# Reading a nanobody interface with an EthD domain protein

The target is a bacterial EthD domain-containing protein, possibly one domain of a longer chain. Its site combines helices bearing nonpolar and charged side chains with hydrophobic residues on strands.

Target sequence: MIKMVFCVKRKPSISETDFYNYWLDMHGPLVSSKVEDLGIKRYVQSHTKRADLGNTASSGRGMKQAAFDGLAEIWWDSFEHLETVLATEPGQIAGAILAEDEARFIDMEASTIFFTEEHEVVASD

Starting nanobody: QVQLVETGGGLVQPGGSLRLSCAASGFTISRNTMGWARQVPGKGLEWVSRIYPDGSTSYQDSVKGRFTISRDNAKSTVYLQMNSLKPEDTAVYYCAKGPGWLTGDKELWGQGTQVTVSS

Structure prediction before any mutation:
């Protein structure tokens, strides 16, 4: 399986409360409604908590990047599967709807996307 | 070649109407979010209206009930019907195509058309 990681920063014009509520309660169900068209196998939102702990750990290491407000993670079976669904008409339509909705609450200039292949170093039960 | 070309701007009196047209080429408008934005003198760029691939629409609060976005997929054209025009609607109006989700398709903008609402 492959994974997209979207490191999300909220728009400065939106409060933290409104941002997390919209992301979970409005954007989340929208993504869920498109899982078939986009071939999504898993979708997870990780909301940043205890920024004091993250800031302490980062500061102690001399890190200069501010924490993101959260992660969106989406899994597909393969890069080939992802590319196939994105080329379909239903996939293009679903993608356009999601891209527009993301622009409502995400600071794109402060956010980033990358793709990963996971290597399970310690297995969970 | 991908292009957006706006027409229909001009000078109109307060309370008047204009219809803007956006001719699109090189892509399928029904598979994309399309919209209108405006550059008001002395202010930044602001979105006015959007039409989504499923045909649903959204509007900036200041234009709701006065402006209507529509499209003709067969002609590859997006429209903005502007009624009850006010001096604060004076702007350069741009047609836009939203970016693709994960495909690298870029946001596209037309050259703009001037709308002036003045007595």

All structures and outcomes here come from computational prediction, with no laboratory measurement behind them. Each variant is compared with the template, the best design so far. Numbering is sequential along each chain, and replacements are always in the binder.

## CDR1 and the helical surface

Problem: Binder Ile29 has no steady target contact. What does I29V do?

Solution: It is predicted to be neutral, and the template stays. Valine makes no steady contact either, which probably explains the indifference.

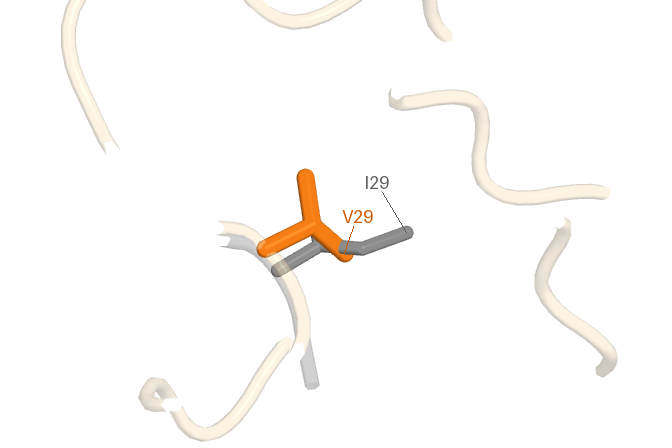
I29V, with the old side chain gray and the new orange; target residues, blue in other close-ups, are too distant to appear. Throughout, dashed lines are the polar contacts of just the one model drawn; the text follows the consensus of the predictions, so the two can differ.

Problem: Binder Arg31 forms a salt bridge with target Glu89 and a hydrogen bond with Gln92, while binder Ser58 and Lys106 lack steady contacts. How does R31Y/S58Y/K106P fare?

Solution: It is far inferior by the score and is dropped. The model cannot place it reliably, and no single replacement can be blamed.

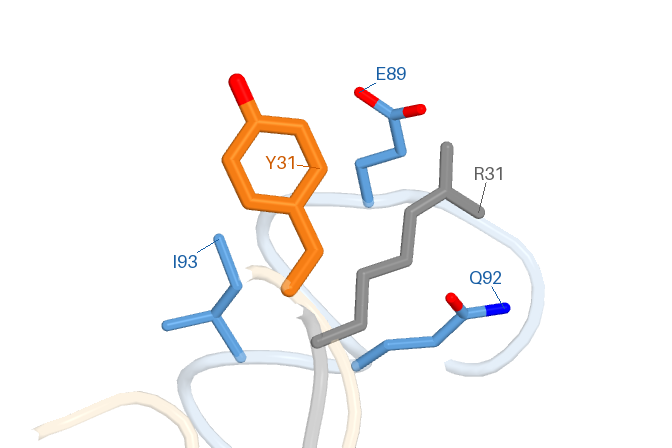
R31Y beside target Glu89, Gln92 and Ile93.

## The strands and neighboring helices

Problem: Leu102 in CDR3 rests against target Met4, Trp76 and Leu86. What follows from L102W?

Solution: It is predicted to weaken binding greatly and is set aside. No dependable complex emerges; the indole may be too bulky here.

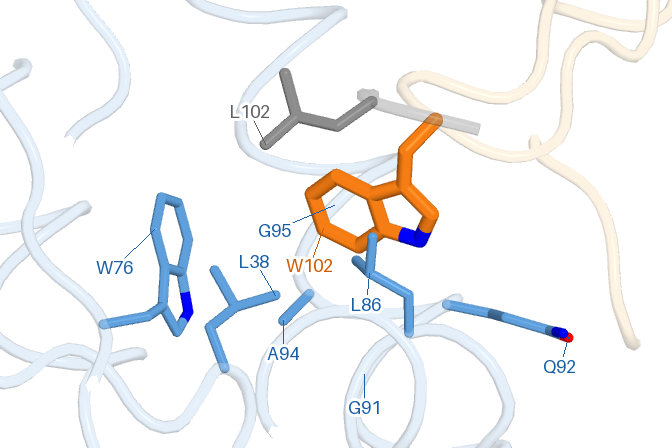
L102W with target Leu38, Trp76, Leu86 and Gly95.

Problem: Binder Ser30 grazes target Ile93, binder Arg31 engages target Glu89 and Gln92, and binder Ser58 has no steady partner. What about S30W/R31L/S58D?

Solution: It is far superior by the score and becomes the template. Trp30 meets target Glu89, Leu31 covers target Glu89 and Ile93, and Asp58 forms a salt bridge with target Arg104. Binder Thr33 also gains a hydrogen bond to the target's Ala96 backbone, and binder Asp54 reaches target Ile97. Nonpolar burial and charge pairing may both contribute.

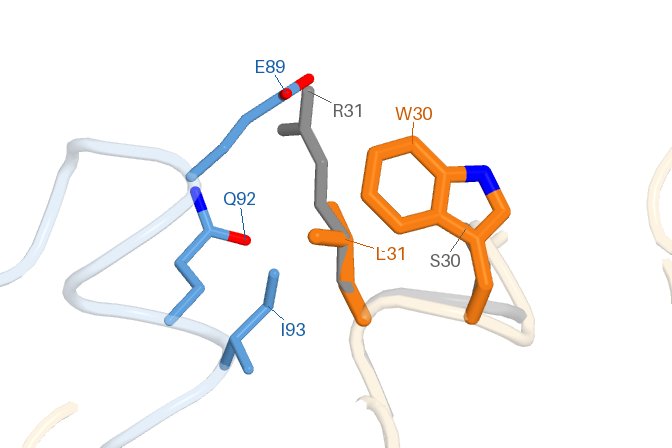
R31L and S30W near target Glu89, Gln92 and Ile93.

Problem: Tyr52 in CDR2 lies against target Glu100 and hydrogen-bonds to Arg104. How does Y52L compare?

Solution: It is predicted to strengthen binding and is carried forward. Leu52 settles against target Ile97. This hydrophobic match seems to outweigh losing the tyrosine's contacts, binder Thr33's hydrogen bond and binder Leu102's contact with target Leu86.

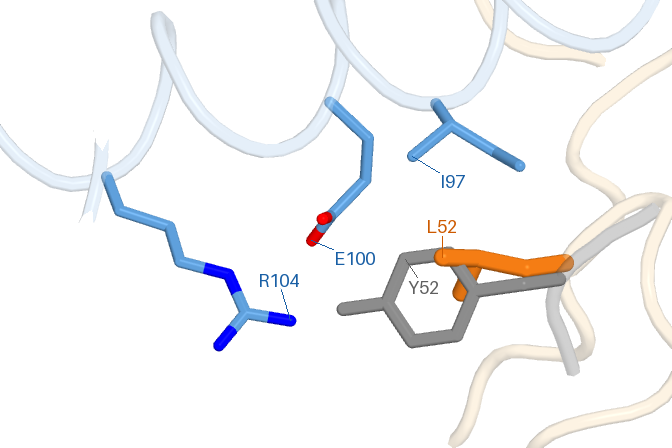
Y52L with target Ile97, Glu100 and Arg104.

Problem: Trp101 in CDR3 sits among target Leu38, Ile74, Trp76, Leu86, Gly95, Leu98 and Ala99, hydrogen-bonding to Glu102. What does W101I do?

Solution: It is predicted to be strongly deleterious, so tryptophan stays. The variant's placement is uncertain, but isoleucine presumably underfills this pocket, and its side chain cannot donate a hydrogen bond.

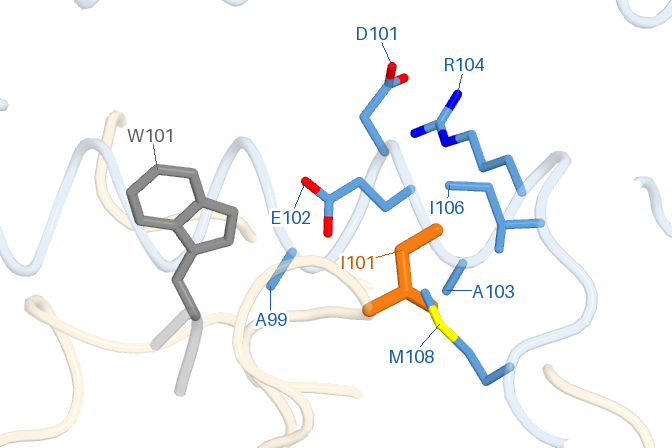
W101I overlaid on the template's pose, with target Ala99, Glu102 and Arg104.

## CDR1 and CDR2 around target Ala96

Problem: Binder Trp30 touches target Glu89, binder Thr33 only brushes target Ala96 and Glu100, and binder Thr57 has no steady contact. How does W30S/T33N/T57I fare?

Solution: It is expected to be a stronger binder and becomes the template. Asn33 nestles against target Ala96 and hydrogen-bonds to its backbone, while Ser30 and Ile57 lack steady contacts. The amide's reach is a plausible explanation, though no variant isolates it.

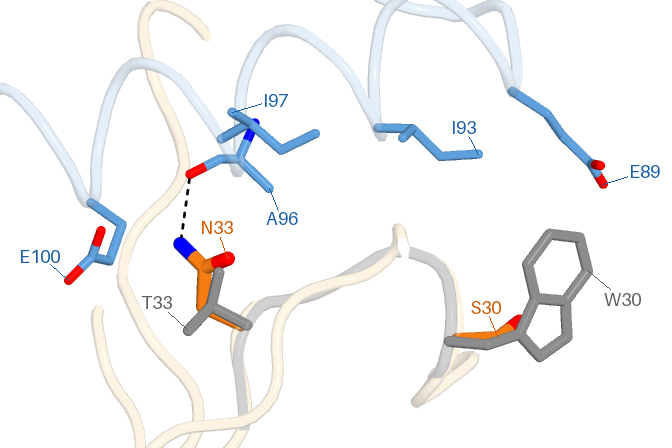
T33N and W30S with target Glu89, Ala96 and Glu100.

Problem: Binder Pro53 rests on target Ile93 and Ala96, binder Asp58 pairs with target Arg104 near Glu100, and binder Leu102 touches target Met4 and Trp76. What about P53Q/D58S/L102Q?

Solution: It is far inferior by the score, and the template stands. No trustworthy arrangement is found; making two nonpolar contacts polar and removing a charge could each matter.

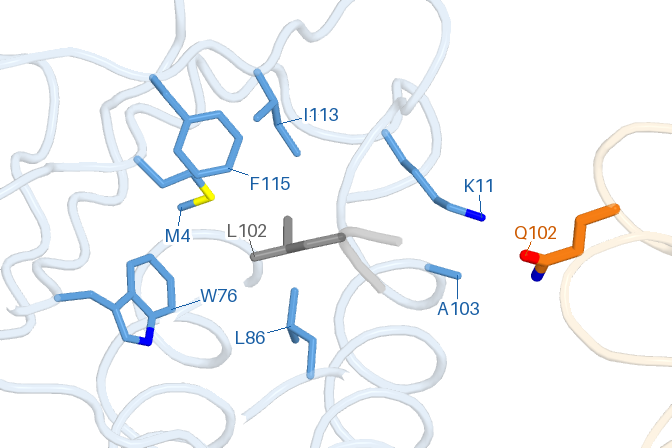
L102Q superimposed on the template's pose, with target Met4, Trp76 and Leu86.

Problem: Binder Asp54 touches target Ile97, while binder Asp58 and Leu102 have the partners just described. What does D54N/D58Y/L102K do?

Solution: It is predicted to weaken binding sharply and is discarded. Its contacts cannot be read reliably, but it removes a salt bridge and might bury lysine's charge among hydrophobic residues.

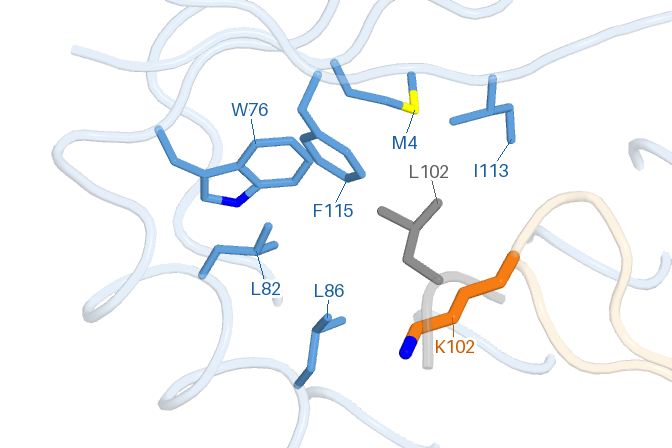
L102K laid over the template's pose, with target Met4, Trp76 and Phe115.

Problem: Binder Leu31 contacts target Glu89, Gln92 and Ile93, binder Asn33 holds target Ala96, and binder Asp58 pairs with target Arg104. How does L31P/N33R/D58R compare?

Solution: It is inferior by the score and is not kept. Pro31 touches only target Gln92. Both arginines form salt bridges with target Glu100, but the backbone hydrogen bond disappears and Arg58 approaches the target's positive Arg104. The new pairings apparently fail to compensate.

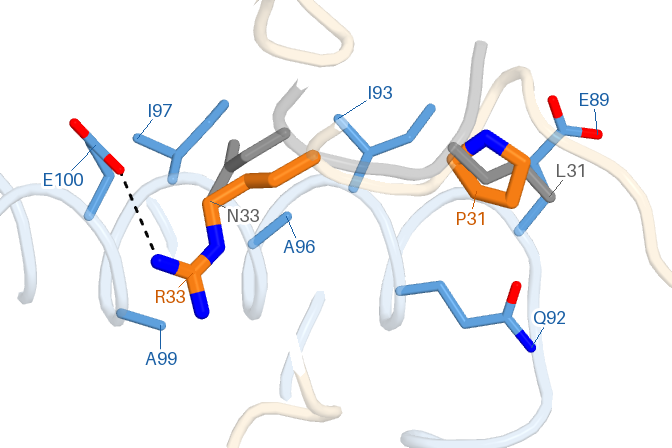
N33R and L31P with target Gln92, Ala96 and Glu100.

Problem: Binder Leu52 lies against target Ile97 and Glu100, with binder Leu31 and Asn33 placed as above. What follows from L31Y/N33T/L52Y?

Solution: A much weaker binder is expected, so the template stays. Tyr31 misses target Ile93, Thr33 trades target Ala96 for Glu100, and Tyr52 exchanges target Ile97 for a hydrogen bond to Arg104. Binder Pro53 picks up target Ile97, but binder Arg50 nears target Arg104. Lost leucine packing, the missing backbone bond and repulsion may all contribute.

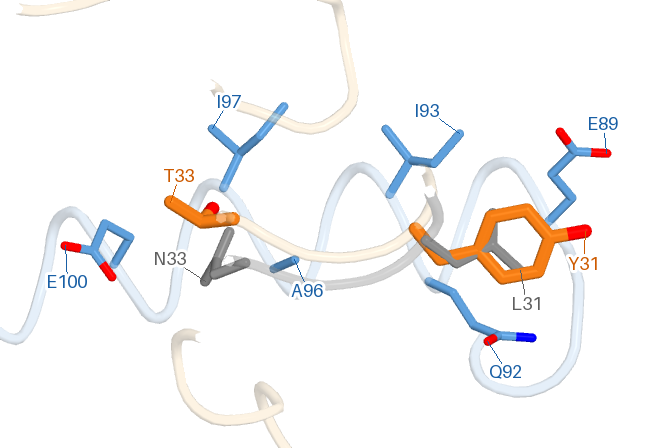
L31Y and N33T with target Glu89, Ile93, Ala96 and Glu100.

## The pocket and its rim

Problem: Binder Leu102 meets Met4 and Trp76 on the target's strands. What does L102Y do?

Solution: It is predicted to be strongly deleterious, and leucine remains. Tyr102 keeps both partners, adds target Phe6 and Ile113, and hydrogen-bonds to target Glu102. These contacts do not explain the result, though crowding would also fit L102W.

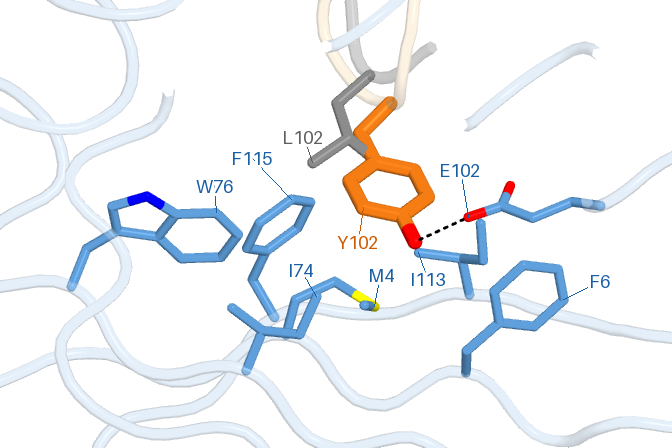
L102Y among target Met4, Phe6, Trp76, Glu102 and Ile113.

Problem: Binder Leu52 touches target Ile97 and Glu100. How does L52Y fare alone?

Solution: It is predicted to weaken binding and is not adopted. Tyr52 keeps target Glu100 and hydrogen-bonds to Arg104 but loses Ile97, again suggesting that nonpolar packing matters more here.

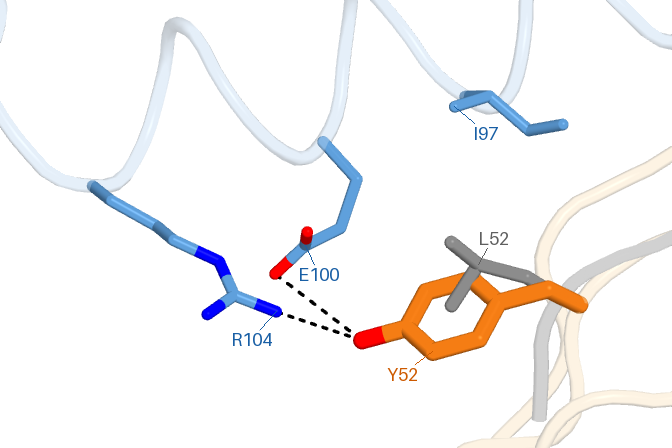
L52Y beside target Ile97, Glu100 and Arg104.

Problem: Binder Leu31 spans target Glu89, Gln92 and Ile93, binder Asn33 bonds to target Ala96, and binder Gly98 has no steady partner. What about L31R/N33T/G98L?

Solution: It is far inferior by the score and is dropped. Arg31 regains its polar bonds to target Glu89 and Gln92, Leu98 reaches target Glu100, and Thr33 only skims the surface. Losing target Ile93 and the Ala96 backbone bond may outweigh the gains.

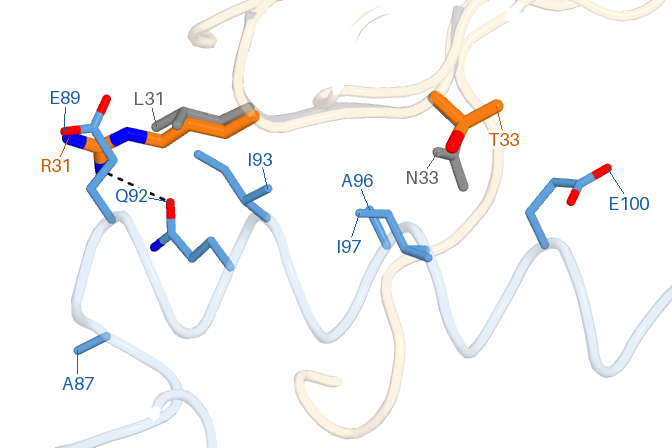
L31R and N33T with target Glu89, Gln92, Ile93 and Ala96.

Problem: Binder Leu52 contacts target Ile97 and Glu100, while binder Trp101 and Leu102 occupy the pocket around target Trp76. What does L52V/W101R/L102G do?

Solution: It is expected to be a far weaker binder, leaving the template unchanged. No reliable complex is modelled; a charge and a missing side chain probably suit the hydrophobic pocket poorly.

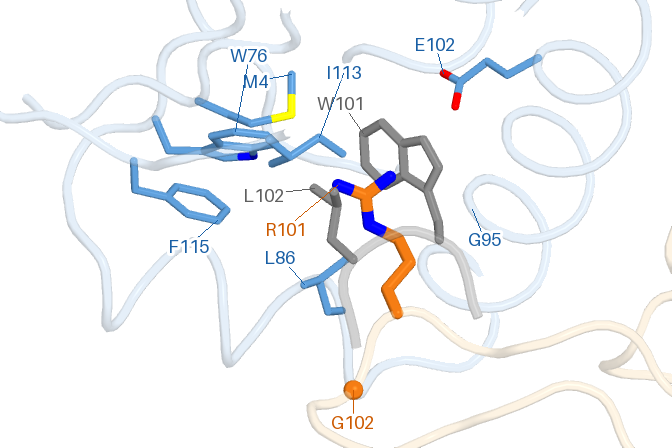
W101R and L102G overlaid on the template's pose, with target Met4, Trp76 and Glu102.

## The whole interface

The best design, far superior to the start by the score, carries R31L/T33N/Y52L/T57I/S58D.

Final sequence: QVQLVETGGGLVQPGGSLRLSCAASGFTISLNNMGWARQVPGKGLEWVSRILPDGSIDYQDSVKGRFTISRDNAKSTVYLQMNSLKPEDTAVYYCAKGPGWLTGDKELWGQGTQVTVSS

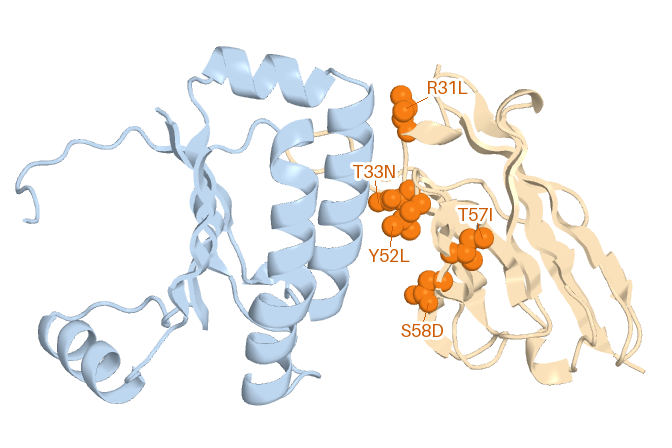
The final complex, with the target pale blue, the binder pale orange and side chains that differ from the start as orange spheres.

The predictions favor a CDR3 anchor with Trp101 filling the hydrophobic pocket and bonding to target Glu102, and a medium-sized, nonpolar Leu102 against the strands. In CDR2, they prefer Leu52 on target Ile97 to tyrosine.

With less certainty, because these replacements come in groups, they favor binder Leu31 on target Ile93, binder Asn33 at the target's Ala96 backbone, and binder Asp58 opposite target Arg104. Binder Arg50's salt bridge with target Glu100 persists but is untested.

The predictions argue against shrinking binder position 101 or putting large aromatics at 102, and probably against charge at either. Extra hydrogen bonds and salt bridges do not guarantee stronger predicted binding, especially when they cost nonpolar packing.